The target is a DUF3601 domain-containing protein from Pseudomonadota.

Target sequence: MTGPYEQGHWTAHGLKPHYHHLKQGERYIVSRPFTDYDGVNHPIGEQWRFLGYNYVPWHDGLSLFVSFDDQYEWHIRLCNIPEEQKDLIDTLDRYLAKVG

Starting minibinder sequence: SSLTEKEKQLIEELKKIIKEAGKIPALGVAVKDTLKALGLAKTKAGKMILDMLWQAFDNKDAIIQAMKDFIYIIEKEAAQ

This is the structural model for those sequences.
Amino acid sequence: MTGPYEQGHWTAHGLKPHYHHLKQGERYIVSRPFTDYDGVNHPIGEQWRFLGYNYVPWHDGLSLFVSFDDQYEWHIRLCNIPEEQKDLIDTLDRYLAKVG
Amino acid sequence: SSLTEKEKQLIEELKKIIKEAGKIPALGVAVKDTLKALGLAKTKAGKMILDMLWQAFDNKDAIIQAMKDFIYIIEKEAAQ
């Protein structure tokens, strides 16, 4: 995960609104801990608003864009390779639950 | 502190990609293919440029700038 970024830094690109069970503008909580591509740990109870996603095929790179505070933007990177985060990406609904 | 022959070849190929960028539909793929052809994709240098391109998104101008920044960093480090 990298950030914080100023509001609009990522969202100005026109992010894709739905990935797996994640919907743009909805809030999610981490229900199972994970480590992202940048080595950042996401513990149970972490909450954010989903801002959208992007995918770069030449890195097998899934980008989840989120906001912890509805002011700044963060970039969670997940690499879709078995040695990296493929199992997490394939079962994303087991790690991230919709809040209310 | 000096560039290997393959790293020199990488820099020359990246400069060609930048020069011809208007004719290349998928710059990130072209960079990855170049790294694979040179055997550099899993090296520190190869991972560095691919990570920089991930942050550039699919914006062609940002990808070109990331490639220029990479070349500058690598050449500057080799000159020290």
């Amino acid at each position: 995960m990298t950030g914080p970024y100023e509001q609009g830094h990522w969202t100005a690109h026109g992010l894709k609104p739905h990935y797996h069970h994640l919907k743009q503008g909805e809030r999610y909580i981490v229900s199972r801990p994970f480590t992202d591509y940048d080595g950042v740990n996401h513990p149970i109870g972490e909450q954010w608003r989903f801002l959208g996603y992007n995918y770069v095929p030449w890195h097998d790179g899934l980008s989840l864009f989120v906001s912890f505070d509805d002011q700044y933007e963060w970039h969670i990177r997940l690499c879709n390779i078995p040695e990296e985060q493929k199992d997490l990406i394939d079962t994303l609904d087991r790690y991230l639950a919709k809040v209310g | 502190s000096s560039l290997t022959e393959k790293e020199k070849q990488l820099i020359e190929e990246l400069k060609k990609i930048i020069k011809e960028a208007g004719k290349i539909p998928a710059l990130g793929v072209a960079v990855k293919d170049t790294l694979k052809a040179l055997g550099l994709a899993k090296t520190k240098a190869g991972k560095m440029i691919l990570d920089m391109l991930w942050q550039a998104f699919d914006n062609k101008d940002a990808i070109i700038q990331a490639m220029k920044d990479f070349i500058y960093i690598i050449e500057k480090e080799a000159a020290q």

All structures and binding effects here are model predictions, and experiments might show otherwise.

What does W54L, in the binder's third helix, do to the starting template? It is predicted to destabilize the complex greatly. Binder Trp54 nestles among target Tyr37, Val56, His59, Gly61, Leu62, Arg77, Leu78 and Cys79, and hydrogen-bonds to Ser63. With leucine, which is smaller and has no polar group, the binder cannot be placed reliably.

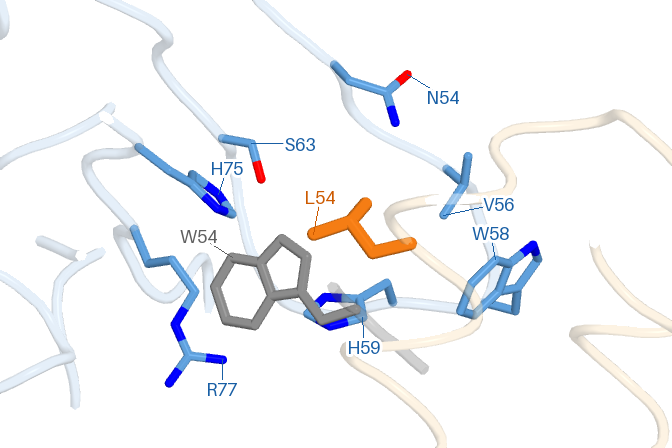
W54L near target Val56, His59 and Ser63, with the old side chain gray, the new one orange and target residues blue. Dashes in these pictures mark polar contacts in a single prediction; the description keeps to bonds found in a majority of the models.

How does the aromatic change W54Y fare? Strong destabilization is predicted, with no dependable binding geometry. Tyrosine can donate a hydrogen bond, but its single ring probably cannot both fill the tryptophan's space and reach target Ser63 at a suitable angle.

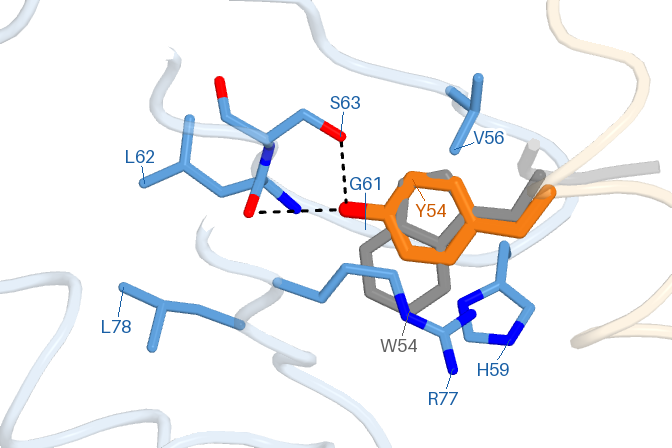
W54Y beside target Gly61, Leu62 and Ser63.

What about W54V? This candidate is also expected to destabilize the complex severely, and its placement is uncertain. Short, branched valine presumably leaves most of the site between target Val56 and Arg77 empty. The template keeps Trp54.

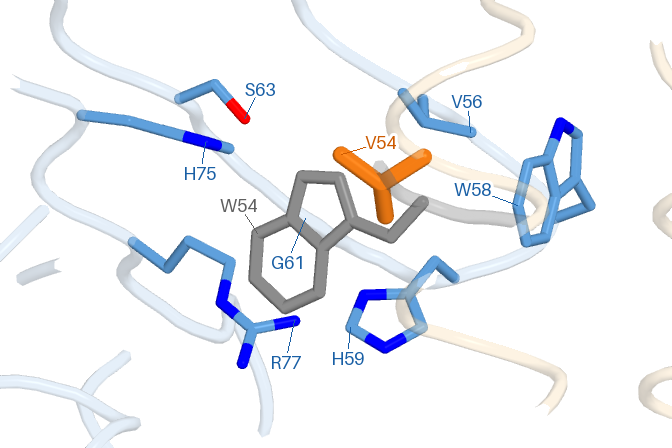
W54V among target Val56, Ser63 and Arg77.

What follows from A26D+D58F+I63K, which alters two binder loops and the fourth helix? It is predicted to stabilize the complex and becomes the template. Binder Asp58 only grazed target Asn54 and Trp58, whereas Phe58 rests on the rings of target Trp10 and His13. Binder Asp26 and Lys63 both reach target Trp58, where their predecessors had no lasting contact. These gains seem to outweigh binder Trp54 leaving target Leu78 and binder Phe57 leaving target His13, though no single change can take the credit.

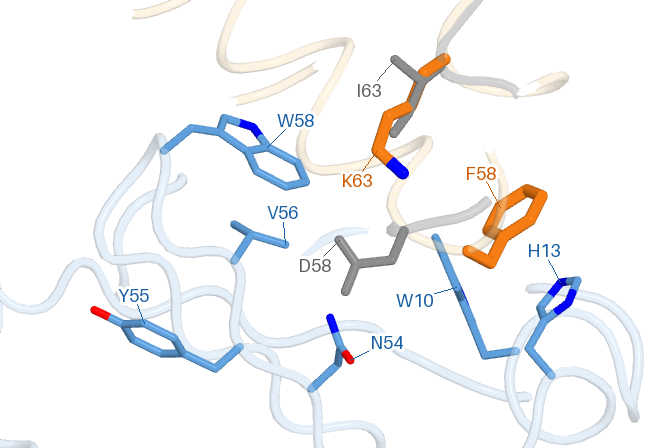
D58F and I63K with target Trp10, His13 and Trp58.

How does D26L+D51T+W54V compare with this template? The modelled complex is far less stable, with no clear docking arrangement. The candidate gives up binder Asp51's salt bridge to target Arg77 and binder Asp26's contact with target Trp58, but W54V, damaging alone earlier, may be explanation enough.

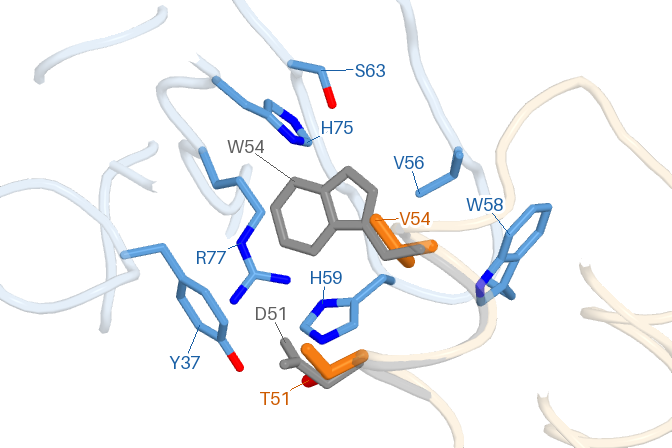
W54V and D51T, laid onto the template's pose, near target Tyr37 and Arg77.

What is the effect of G28L+W54K+F58D? It is predicted to destabilize the complex sharply, leaving the binder's position unresolved. Charged side chains replace the binder's Trp54 and Phe58, which probably suits their largely nonpolar surroundings poorly. Leucine also adds bulk where binder Gly28 skimmed target Trp58, and the separate costs are unknown.

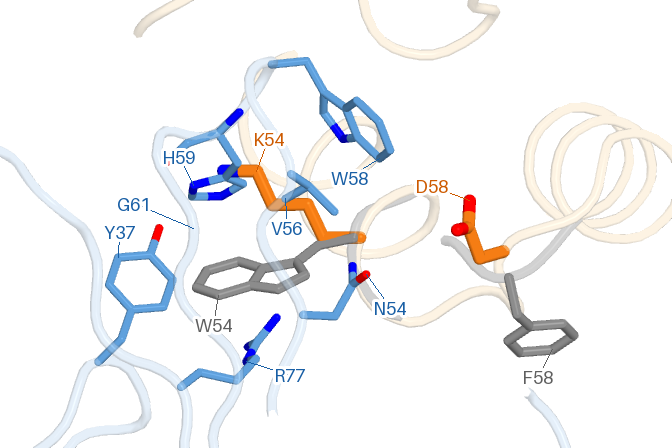
W54K and F58D, overlaid on the template's pose, near target Val56, Trp58 and His59.

What happens with D51G in the third helix? The change is predicted to stabilize the complex and is carried forward. Binder Asp51's salt bridge with target Arg77 gives way to a hydrogen bond from the glycine backbone. Binder Val29 and Leu50 gain contact with target Trp58, and binder Trp54 regains target Leu78, although binder Phe57 leaves target Val56 and binder Lys63 leaves target Trp58. Removing the side chain may let the helix settle more snugly.

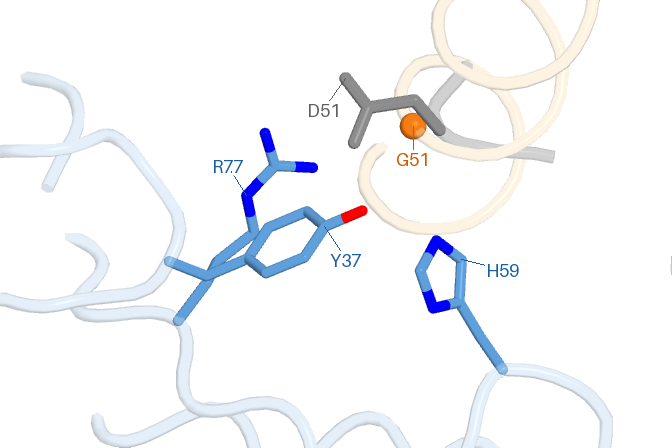
D51G beside target Tyr37, His59 and Arg77.

Where does G51M+W54Q+Q55N stand? A large loss of stability is computed, and no trustworthy arrangement emerges. In the template, binder Gln55 hydrogen-bonds to target Thr2 and His75 and lies against Trp10 and Arg77. Shortening it and enlarging binder Gly51 may both matter, but losing Trp54 is the likeliest cause.

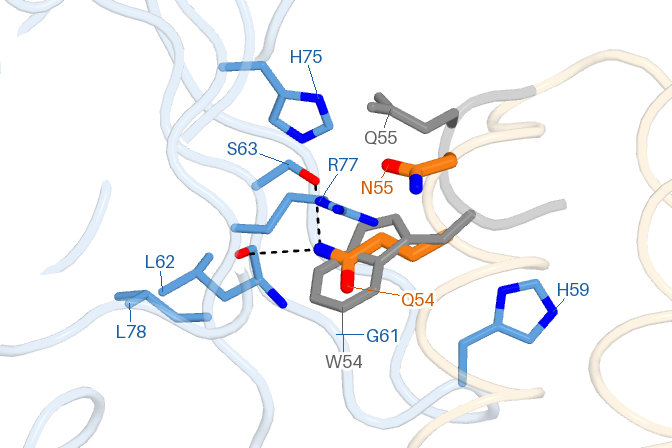
W54Q and Q55N with target Ser63, His75 and Arg77.

What does Q55D+F58M+A66V do? It is predicted to destabilize the complex greatly. Binder Asp55 forms a salt bridge with target Arg77 but lacks glutamine's hydrogen bonds to Thr2 and His75. Binder Met58 still meets target Trp10 and His13, and position 66 has no steady contact either way. Binder Val29 and Lys32 also lose their hold on target Trp58, so the cost may be spread widely.

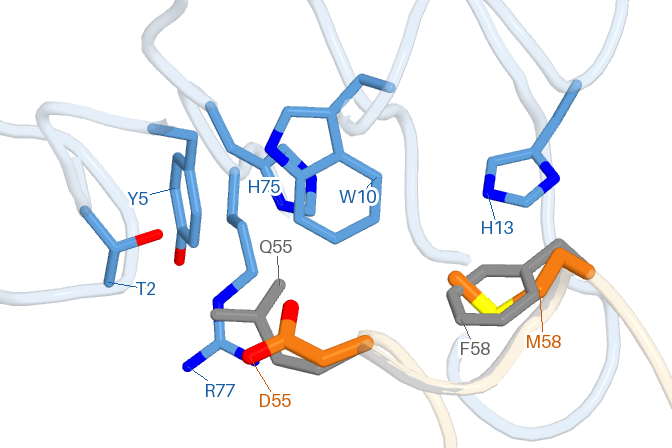
Q55D and F58M near target Trp10, His13 and Arg77.

And Q55E on its own? The predicted complex is less stable. Binder Glu55 keeps the contact with target Trp10 and the hydrogen bond to His75, and makes a salt bridge with Arg77, but the bond to Thr2 disappears. A neutral amide, which both donates and accepts hydrogen bonds, seems to suit this site better than a carboxylate.

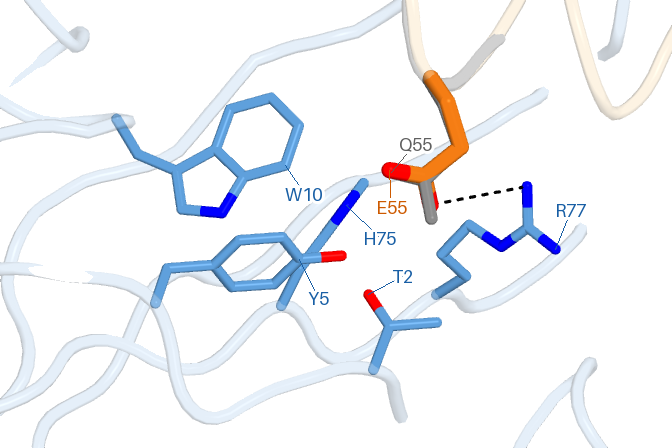
Q55E among target Thr2, His75 and Arg77.

How does the loop change F57Q turn out? It is predicted to stabilize the complex, and this candidate becomes the template. Binder Phe57 lay against target Trp10, Asn54 and Phe65, while Gln57 hydrogen-bonds to target Asn54 and Ser63 and touches Val56. Its neighbors gain too: binder Trp54 reaches target Cys79, binder Gln55 bonds to target Tyr5, and binder Phe58 meets target Leu15. Satisfying polar groups appears to be worth more here than aromatic bulk.

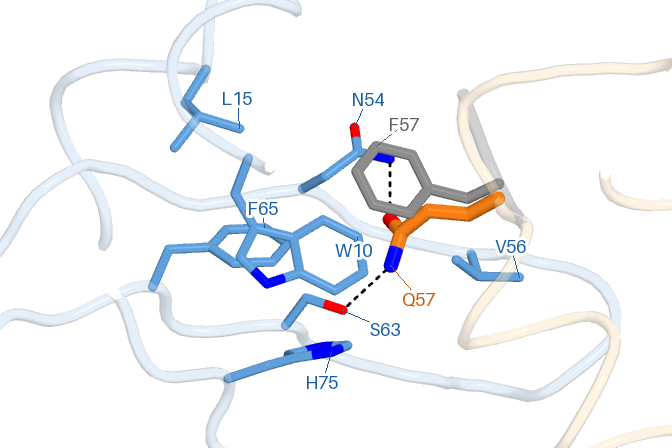
F57Q with target Asn54, Val56, Ser63 and Phe65.

What comes of Q57Y? Destabilization is predicted. Binder Tyr57 leans on target Asn54 and Val56 without glutamine's hydrogen bonds to Asn54 and Ser63. An added contact between binder Gln55 and target Trp10 apparently does not make up for them.

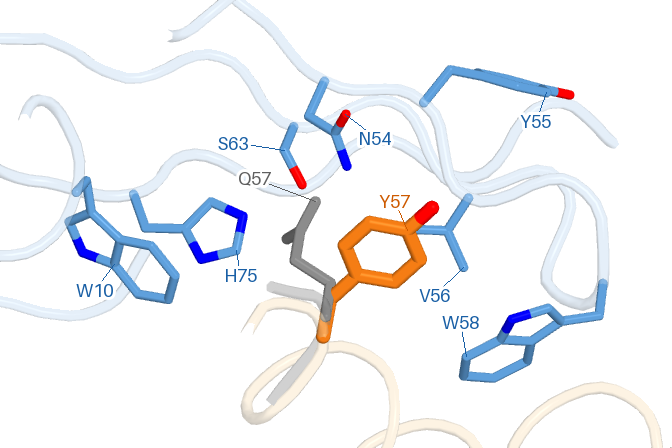
Q57Y beside target Asn54, Val56 and Ser63.

What does V29S do in the second helix? Predicted stability is essentially unchanged, and the template keeps valine. Binder Val29 presses against target Trp58, while serine only brushes it, suggesting that this particular nonpolar contact contributes little.

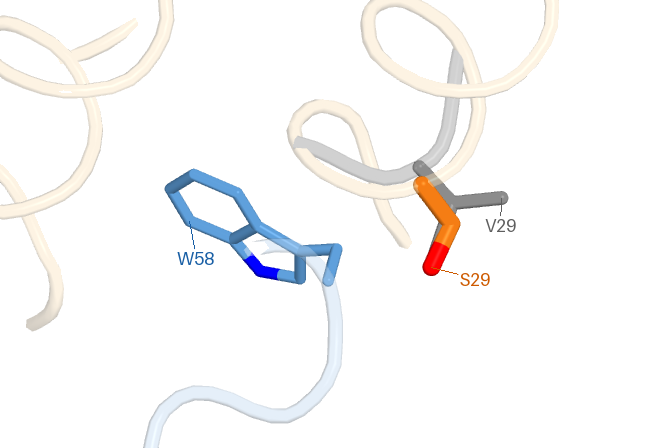
V29S next to target Trp58.

How does the complex respond to G51Y? It is predicted to lose stability. Binder Tyr51 makes only glancing contact with target Asp38 and Arg77, and the backbone hydrogen bond to Arg77 is gone. Binder Trp54 also loses target Leu78 and Cys79, and binder Gln55 slips off target Arg77, as though the ring props the helix away.

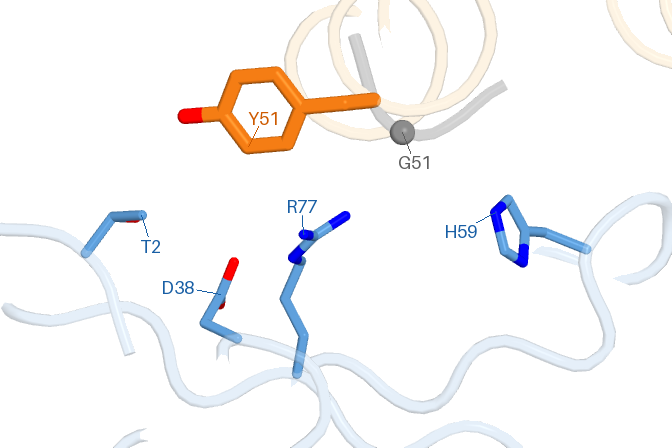
G51Y near target Asp38 and Arg77.

What is the outcome of Q55R? This change is expected to destabilize the complex. Binder Gln55's hydrogen bonds to target Thr2, Tyr5 and His75 vanish, and the new positive charge sits close to target Arg77, where repulsion is likely. Binder Trp54 loses target Cys79 as well.

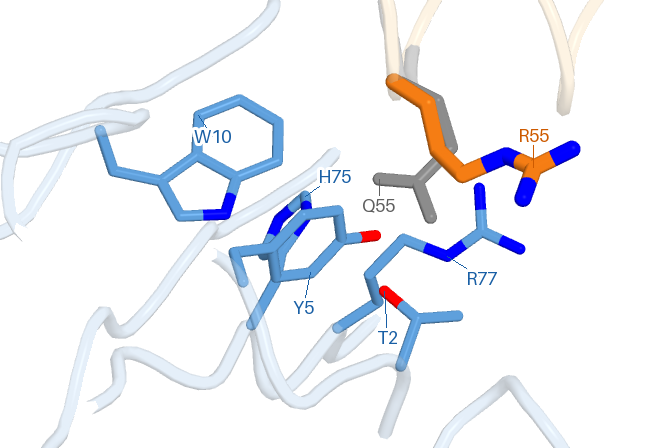
Q55R among target Thr2, Tyr5, His75 and Arg77.

What about the loop change D26S? The computed stability stays about the same, so Asp26 remains in the template. Both side chains hardly reach target Trp58, and the negative charge seems dispensable.

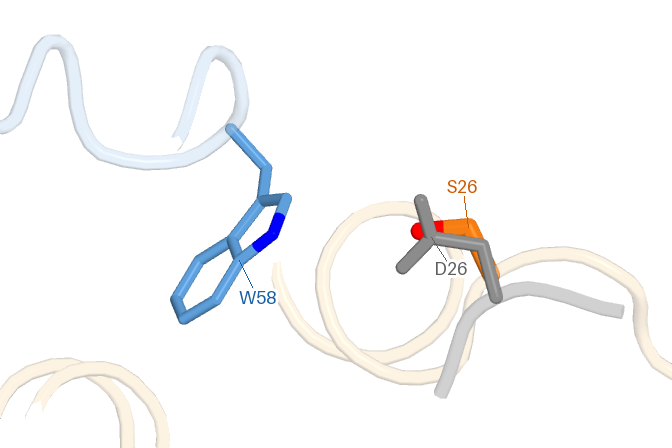
D26S beside target Trp58.

How does D26Y+Q55N+F58R perform? It is predicted to destabilize the complex severely. Binder Phe58's packing against target Trp10, His13, Leu15, Asn54 and Phe65 is exchanged for an arginine near the like charge of target Lys16. Binder Asn55 bonds to target His75 and Arg77 but misses Thr2 and Tyr5. Binder Tyr26 finds no steady partner, and binder Gln57 leaves target Val56. The changes at 55 and 58 plausibly dominate, though neither is isolated.

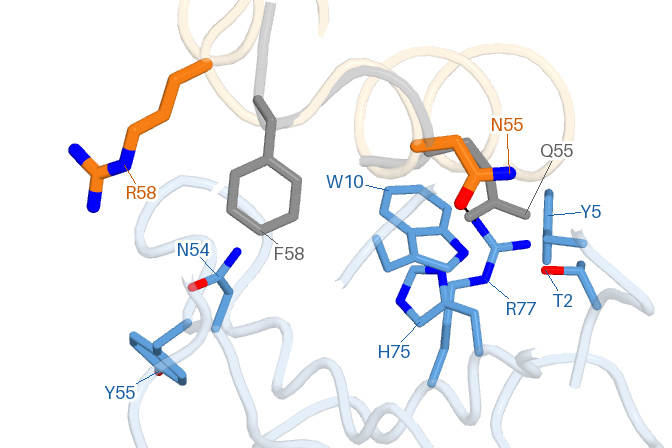
Q55N and F58R with target Trp10, Asn54, His75 and Arg77.

What results from D26F+Q57V+F58T? A much less stable complex is predicted. Binder Val57 still touches target Val56 but cannot supply the hydrogen bonds to Asn54 and Ser63. Binder Thr58 retains target Trp10 and His13 while losing Leu15, Asn54 and Phe65. Binder Phe26 makes no lasting contact, and binder Gln55 shifts its packing from target Arg77 to Trp10. Polar and nonpolar losses probably add up.

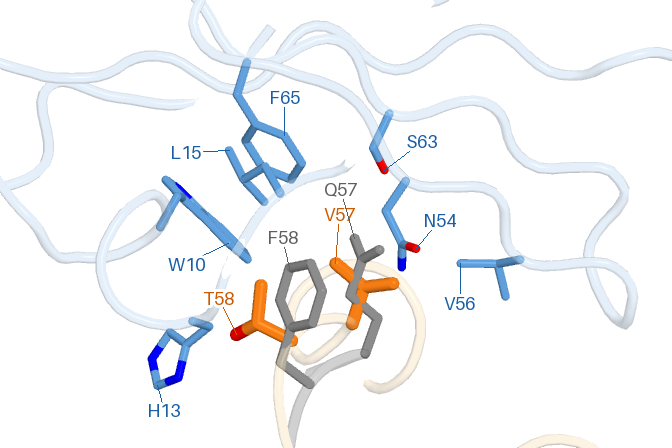
Q57V and F58T near target Trp10, Leu15, Asn54 and Ser63.

What happens with G51D+Q55I+Q57P? The candidate is predicted to destabilize the complex greatly. Binder Asp51 merely skims target Tyr37, His59 and Arg77, binder Ile55 rests on target Thr2, and binder Pro57 grazes target His9, Trp10 and His13. Binder Trp54 gains contact with target Trp58 as binder Val29 loses it. Every changed position forfeits its hydrogen bonding to the target, which likely explains the result.

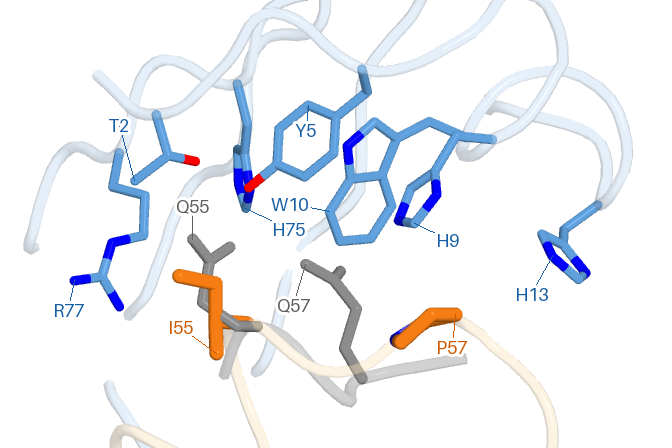
Q55I and Q57P with target Thr2, His9, Trp10 and His13.

The best design overall carries A26D+D51G+F57Q+D58F+I63K and is predicted to form a far more stable complex than the start, with a confidently modelled interface.

Its sequence: SSLTEKEKQLIEELKKIIKEAGKIPDLGVAVKDTLKALGLAKTKAGKMILGMLWQAQFNKDAKIQAMKDFIYIIEKEAAQ

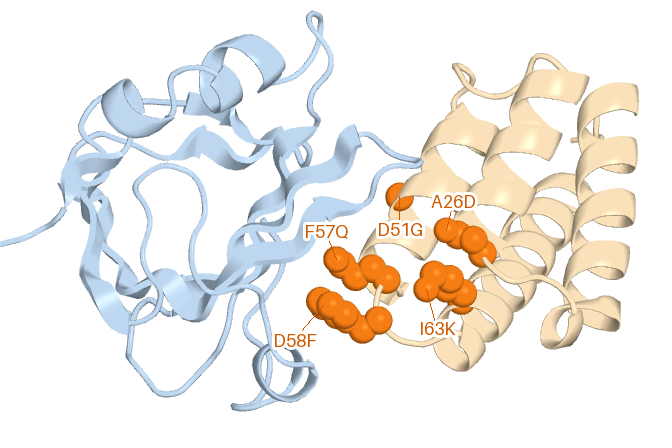
The whole final complex, with the target pale blue, the binder pale orange and side chains that differ from the start as orange spheres.

Above all, the predictions favor tryptophan at binder position 54, filling the site around target Val56, His59 and Arg77 and bonding to Ser63. They favor glycine at 51, whose backbone bonds to target Arg77, and glutamines at 55 and 57, the first bonding to target Thr2, Tyr5 and His75 and the second to Asn54 and Ser63. Phenylalanine at 58 appears to suit the patch around target Trp10, Leu15 and Phe65, although that position is never changed alone. Binder Val29, Leu50 and Leu53 cover target Trp58, whose backbone bonds to binder Lys32, and positions 26 and 29 tolerate serine. The predictions argue against replacing binder Trp54, adding bulk at 51, placing either charge at 55, or trading the amide at 57 for an aromatic ring.